The target was a bacterial ABM domain-containing protein.

Target sequence: MKWLEVIKLRSAGKDSPLLEELLLSIDKFNQRGLVEMKTFHHSALESDWSIHLHWESERPQQNGSSFGLRLAQAFKEFGLVDHSIWIEEEK

Starting antibody Fv, numbered sequentially along each chain: VH: QVHLQQSGAELMKPGASVKISCKATGYPIIYDDMEWVKQRPGHGLEWLGEINPYMGDTHYNEKFKGKATFTTDTSSNTAYMQLSSLTSEDSAVYYCSRLDDRKGDDYWGQGTSVTVSS VL: DIVMTQATPSIPVTPGESVSISCRSNKSPPPSSYYNFFYWFLQRPGQSPRLLIFRVSERHSGVPDRFSGSGSGTAFTLRISRVEAADVGIYFCLQAYDLPLTFGAGTKLELK

Computed backbone of the complex, before any changes:
């Protein structure tokens, strides 16, 4: 089945080479069932990012994939994180 | 530019253990699963299992559970497979492989021949 | 475990011929994982396997369009038009939609 995992970050102004490296490298990771990743910056707020993980797999048992939970935890080092799961609405 | 370089051929005695290395260049191994595959003449290709270097997860084929052990060293960008309690049935060519299904890429090591003498 | 069967172990061909190689699974894959994880590989003598087709029908970069993959459910086919001498080797199918990953036994393509 198809589902979307969204990680939103509002950085606490503690930008670092580590955060920038993580944001630039996310789409290089490959995980079983992960079809596509997209990273967005907010159109107006320089501190805000949205990472979309597009999955084609079984629904997660928790509020995120193991990979997404690990990424969200890594982003918490840099600011406020919101992490959510979205199920495609059928016609 | 991605290349997987495996360690050289091994001649082993029954009951011994061997550790095969697979050094990656051209990409950090943390980005993808590393697959391990066994090939014997007349037996085709058998999947031994995989390791995700970023997550640390392993998945072993039940047929080879306890036979093969996977580890990685991310600082040297190298994956390892140890084969234990060697028998003649372990005589084979062993490959490490990366399959990138999103980009439609694959990379295979050159293979490591393990020969277990009787 | 999913068993991938390549019923034909060897196919003799003349250069310029077209050939089809079949692969069949003994179980239908889970729907959500099926479409991403079916592959064809070629192994030439003395070489490692190399990818030809991924996701049932998508060609790996640099693979000529005379190679095509198709299939659904439990039945999969690799078609090779205008076979060349360089196409000689063993063709393996692989399913990666369920663990353990399993290969077909291979189909050897050889010149008559």

All structures and changes in binding described here were predicted by computation, and none was measured.

The first variant was VH p.Tyr31Phe + VH p.Arg102Gly. In CDR-H1, Tyr31 had rested against target Lys28 and Phe29, with a main-chain hydrogen bond to Asn30. In CDR-H3, Arg102 had bonded to the backbone of target Asp27 and Phe29 and leaned on Val35. The result was a large predicted loss. No reliable complex emerged, so the missing hydroxyl and the missing arginine side chain could not be judged separately.

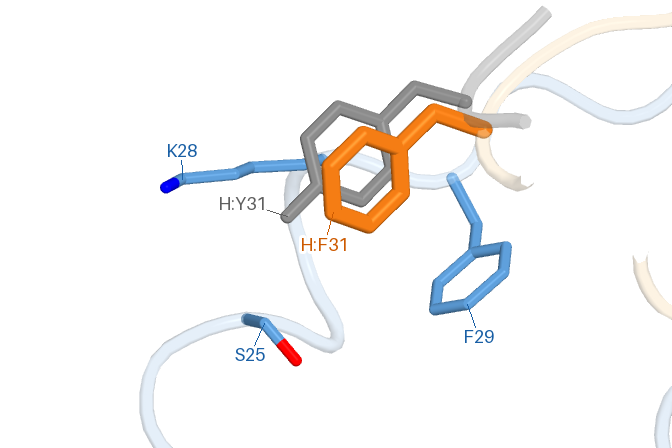
VH p.Tyr31Phe near target Ser25, Lys28 and Phe29, with the old side chain gray, the new one orange and the target blue. Here and below, any dashes link polar atoms that lie close in one sampled model; the text goes by what most predictions agree on, which may be fewer bonds.

Next came VH p.Tyr54Ala + VH p.Arg102Leu. Tyr54, in CDR-H2, had lain against target Phe29, Phe67 and Arg70, bonding to Arg70 through its backbone, while Arg102 held the target's main chain. This variant was expected to be a weaker binder. Its placement was uncertain, but alanine probably covered little of the aromatic patch, and a leucine side chain cannot donate hydrogen bonds.

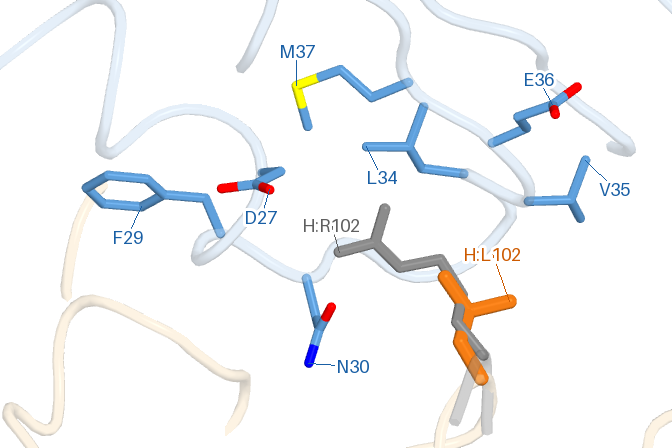
VH p.Arg102Leu with target Asp27, Phe29, Asn30 and Leu34 to Met37.

VH p.Asn52Ser + VH p.Arg102His + VL p.Leu101Arg altered the same arginine, an asparagine bonded to target Gln31, and a CDR-L3 leucine that grazed target Arg32. Predicted binding fell sharply, and the binding mode could not be settled. Serine and histidine may have been too short to reach the old partners, and the new arginine may have repelled target Arg32.

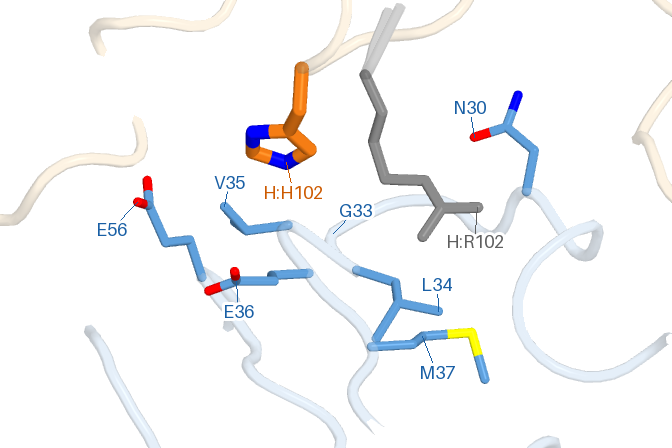
VH p.Arg102His with target Asn30, Gly33 to Met37, and Glu56.

VH p.Asp100Thr replaced a CDR-H3 aspartate that only brushed target Asn30. Predicted binding was essentially unchanged. Threonine brushed the same residue, suggesting that the charge mattered little here.

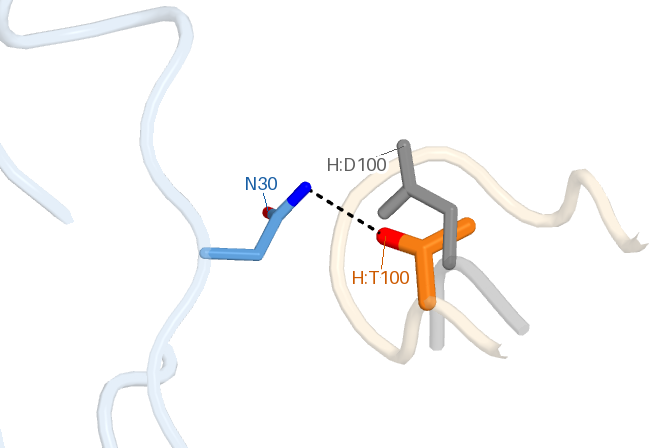
VH p.Asp100Thr beside target Asn30.

VH p.Asp100Pro + VL p.Ser32Asn + VL p.Leu99Asn revisited that aspartate. VL Ser32 had touched target Met1 and bonded to its backbone, and VL Leu99 had skimmed target Arg32. Again the prediction hardly moved. Proline made no lasting contact and VL Asn32 kept only faint ones, but VL Asn99 bonded to target Arg32 and VH Asp101 settled against target Asn30. These changes may have offset one another.

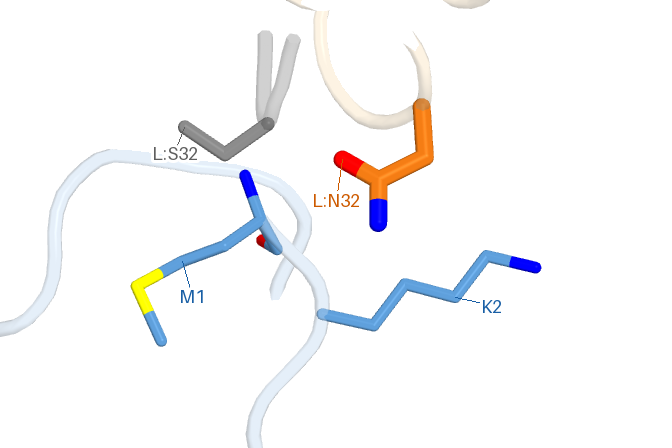
VL p.Ser32Asn near target Met1 and Lys2, with the old binder overlaid on the new pose.

In VH p.Asp32Glu + VH p.Asn52Phe + VH p.Arg102Ser, all the original residues had made hydrogen bonds to the target: Asp32 to Asn30, Asn52 to Gln31, and Arg102 to the backbone. A large loss was predicted, with no dependable model of the complex. Changing the reach or chemistry of so many polar groups plausibly undid the grip on this target loop.

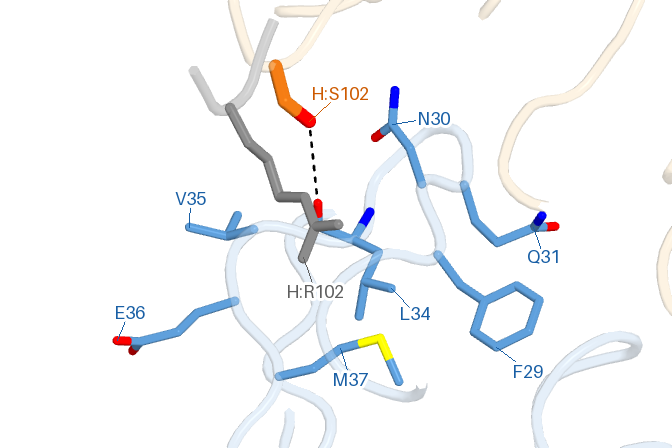
VH p.Arg102Ser with target Phe29 to Gln31 and Leu34 to Met37.

VH p.Met55Leu + VL p.Asn36Arg changed a CDR-H2 methionine lying on the helical target residues Ser66, Phe67 and Arg70, and a CDR-L1 asparagine bonded to target Glu56. The pair gave a predicted gain and became the working design. Leucine kept the methionine's partners, VL Arg36 found no stable contact, and VL Ser32 lost its bond to target Met1. The less flexible leucine may have suited the helix, but the contacts did not explain the gain, and neither substitution was tested alone.

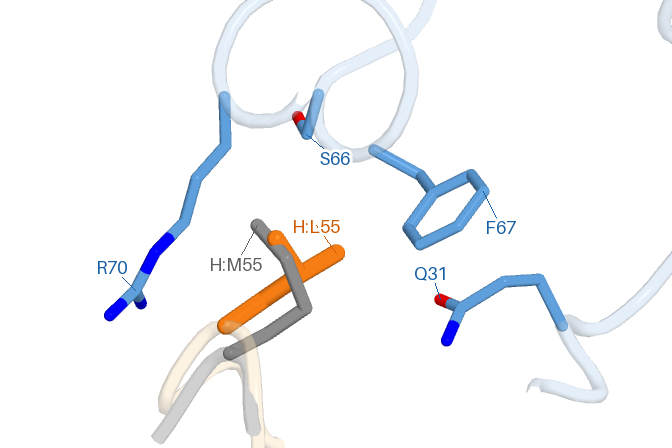
VH p.Met55Leu with target Gln31, Ser66, Phe67 and Arg70.

VH p.Leu55Val then shortened the side chain on that same helical patch. It was expected to be a stronger binder and was carried forward. Valine stayed on target Ser66 and Phe67 but left Arg70, and VH Arg102 lost its bond to target Asp27. A gain despite lost contacts suggested that a compact, β-branched residue sat more comfortably against the helix.

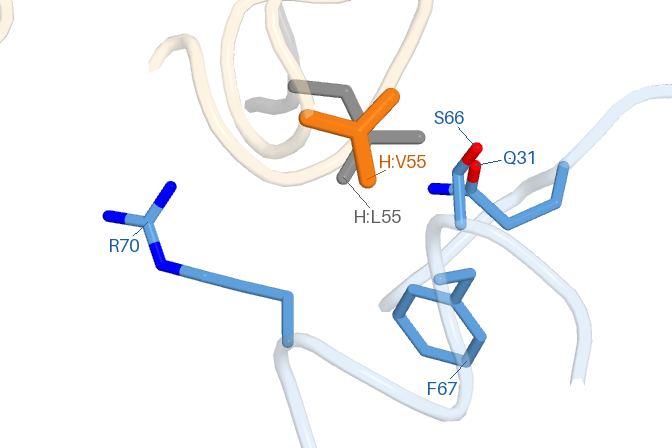
VH p.Leu55Val with target Gln31, Ser66, Phe67 and Arg70.

VH p.Val55Met + VL p.Pro31Asn + VL p.Tyr34His restored the methionine in place of that valine and changed two CDR-L1 residues lightly touching target Glu56. The outcome was a predicted loss. Methionine regained target Arg70, and VH Arg102 recovered target Asp27 and Val35, but VH Ile30 came off target Phe29. VL Asn31 merely grazed target Met1, and VL His34 had no persistent partner. This fitted a preference for a short residue at VH 55, although the VL substitutions could also have been responsible.

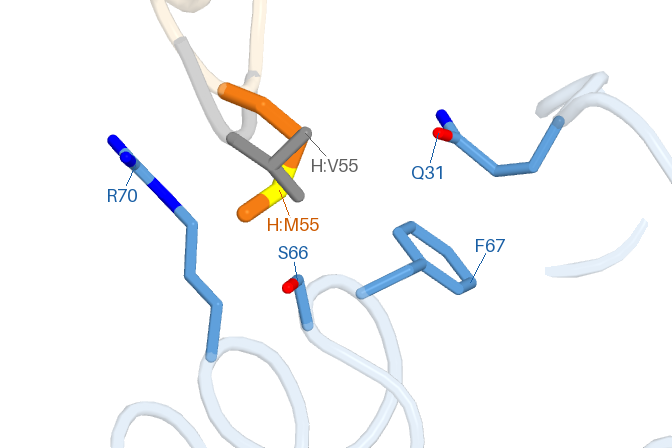
VH p.Val55Met with target Gln31, Ser66, Phe67 and Arg70.

VH p.Arg102Ile was tried alone. In the working design, the arginine had only glancing contacts with target Asp27, Phe29, Asn30, Leu34, Val35 and Met37. The variant was expected to be a weaker binder. Isoleucine retained just a faint touch on target Asn30, so arginine's reach and polar tip probably mattered even when loosely engaged, consistent with the earlier variants that removed it.

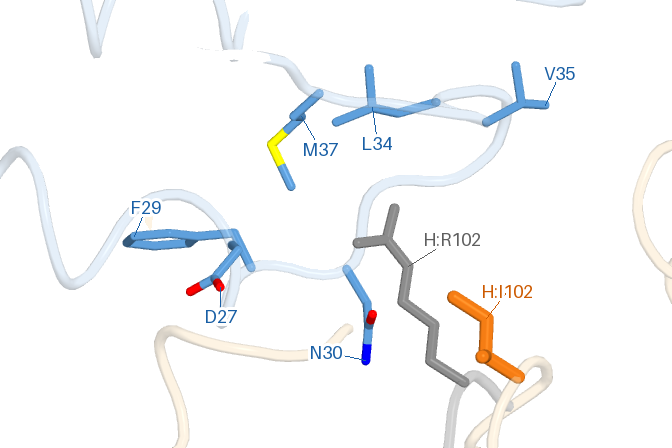
VH p.Arg102Ile with target Asp27, Phe29, Asn30, Leu34, Val35 and Met37.

VL p.Ser32Gly removed a side chain that by now only skimmed target Glu56. No appreciable change was predicted. Glycine stayed in marginal contact, and VH Arg102 picked up a bond to target Asn30. The serine hydroxyl seemed dispensable in this setting.

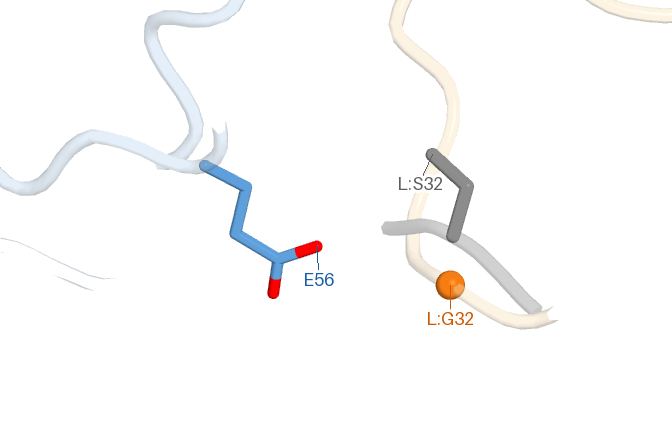
VL p.Ser32Gly beside target Glu56.

VH p.Asp32Asn + VH p.Val55Thr + VH p.Asp101Asn roughly preserved the size of each side chain. Asp32 had pressed against and bonded to target Asn30, Val55 had rested on target Ser66 and Phe67, and Asp101 had grazed Asn30. A predicted gain made this the new working design. The replacements all kept those contacts, and VL Ser32 formed a bond to target Glu56. Neutral amides may have been easier to bury than carboxylates, and threonine offered valine's shape with a hydroxyl near target Ser66, but no single substitution could be credited.

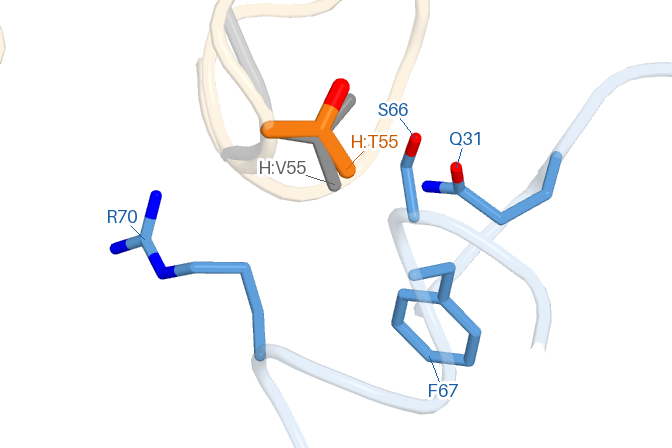
VH p.Val55Thr with target Gln31, Ser66, Phe67 and Arg70.

VH p.Tyr31His + VH p.Asp57Pro + VL p.Tyr34Pro followed. VH Tyr31 now covered target Ser25 as well as Lys28 and Phe29, VH Asp57 bonded to target Ser66, and VL Tyr34 lay on target Gly33 and Val35. This was expected to be a much weaker binder. Histidine kept the main-chain bond to target Asn30 but missed Ser25, neither proline held a contact, and VL Ser32 released target Glu56. New contacts from VH Arg102, VH Lys103 and VL Leu101 did not compensate. The prolines may also have distorted their loops.

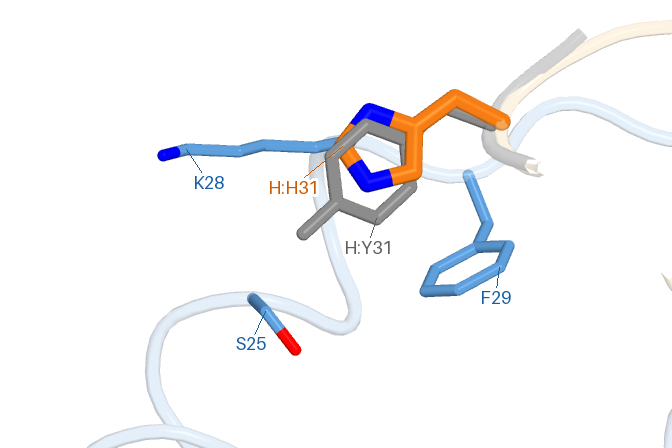
VH p.Tyr31His with target Ser25, Lys28 and Phe29.

VH p.Asn32Glu lengthened and charged the residue bonded to target Asn30. A loss was predicted. Glutamate kept that interaction, VH Arg102 moved against Asn30, and VL Arg36 formed a salt bridge with target Glu56. However, VH Tyr31 lost target Ser25, VL Tyr34 lost target Val35, and VL Ser32 lost its bond to Glu56. The longer acid probably nudged the neighboring loops out of their preferred fit.

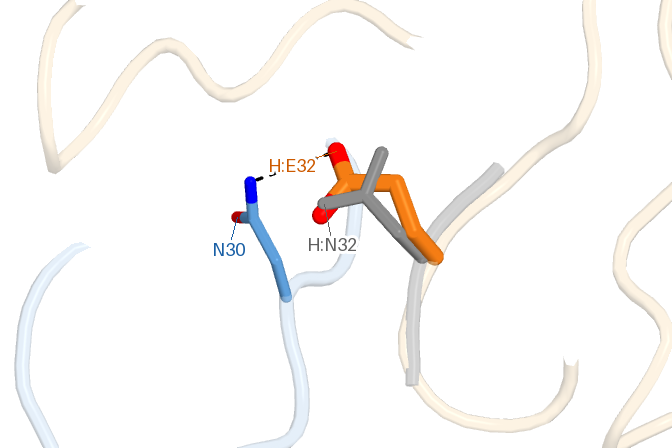
VH p.Asn32Glu beside target Asn30.

VL p.Leu101Asp put an acid where leucine had grazed target Arg32. Predicted binding stayed about level, and the working design was kept. Aspartate formed a salt bridge with Arg32, VH Asp33 and VH Glu50 added contacts there, and VH Thr55 reached target Arg70. Yet the same VH Tyr31, VL Tyr34 and VL Ser32 contacts were lost as in the preceding variant, so the salt bridge apparently came at a matching cost.

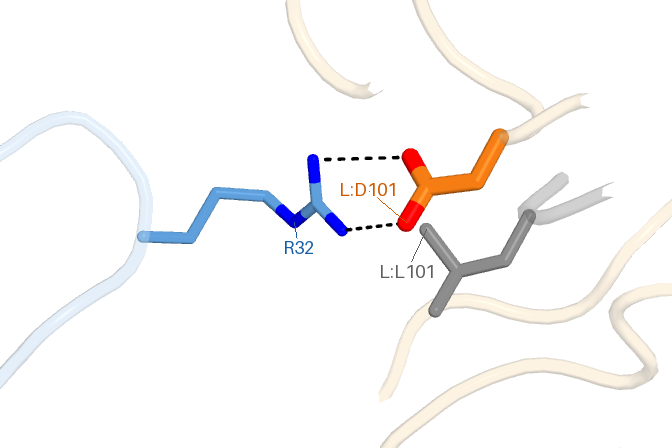
VL p.Leu101Asp beside target Arg32.

VH p.Tyr54Asp + VH p.Thr55Asp + VL p.Ser32Phe replaced the CDR-H2 pair covering target Phe29, Ser66, Phe67 and Arg70, along with the serine bonded to target Glu56. The prediction was a large loss, and the Fv could not be placed with confidence. Adjacent carboxylates probably suited the phenylalanine patch poorly despite the nearby target Arg70, and the bulky VL Phe32 may have added to the problem.

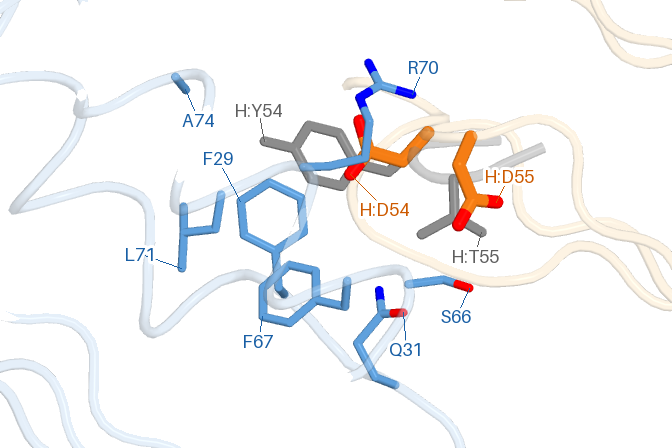
VH p.Tyr54Asp + VH p.Thr55Asp, overlaid on the earlier design's pose, with target Phe29, Gln31, Ser66, Phe67, Arg70, Leu71 and Ala74.

The best design overall carried VH p.Asp32Asn + VH p.Met55Thr + VH p.Asp101Asn + VL p.Asn36Arg. It had a confidently modelled interface and was expected to be a much stronger binder than the starting Fv.

Its sequence was: VH: QVHLQQSGAELMKPGASVKISCKATGYPIIYNDMEWVKQRPGHGLEWLGEINPYTGDTHYNEKFKGKATFTTDTSSNTAYMQLSSLTSEDSAVYYCSRLDNRKGDDYWGQGTSVTVSS VL: DIVMTQATPSIPVTPGESVSISCRSNKSPPPSSYYRFFYWFLQRPGQSPRLLIFRVSERHSGVPDRFSGSGSGTAFTLRISRVEAADVGIYFCLQAYDLPLTFGAGTKLELK

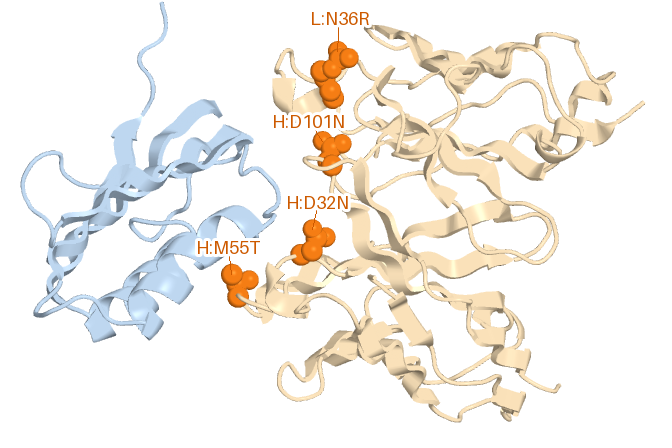
The whole final complex, with the target pale blue, the binder pale orange and the side chains that differ from the start as orange spheres.

The predictions favored a polar grip on the target loop from Phe29 to Gly33, flanked by aromatic packing. VH Asn32 and VH Asp100 bonded to target Asn30, VH Asn52 to target Gln31, and VH Glu50 paired with target Arg32, while the long VH Arg102 reached the backbone of target Asp27 and Phe29. Tyrosines at VH 31 and VH 54 covered target Phe29 and the adjoining helices, although neither was replaced on its own. Against target Ser66 and Phe67, the preference at VH 55 was for a short, β-branched valine or threonine. CDR-L1 supplied a further edge, with VL Tyr34 on target Gly33 and Val35, and VL Ser32 and Tyr35 at target Glu56.

The predictions disfavored replacing VH Arg102 or putting glutamate at VH 32. Less certainly, because they came in combinations, they disfavored smaller residues in place of the contacting tyrosines, acids over the phenylalanine patch, and prolines at VH 57 and VL 34. VH 100, VL 32 and VL 101 tolerated the single substitutions tried, and an added salt bridge brought no predicted gain when packing was lost elsewhere.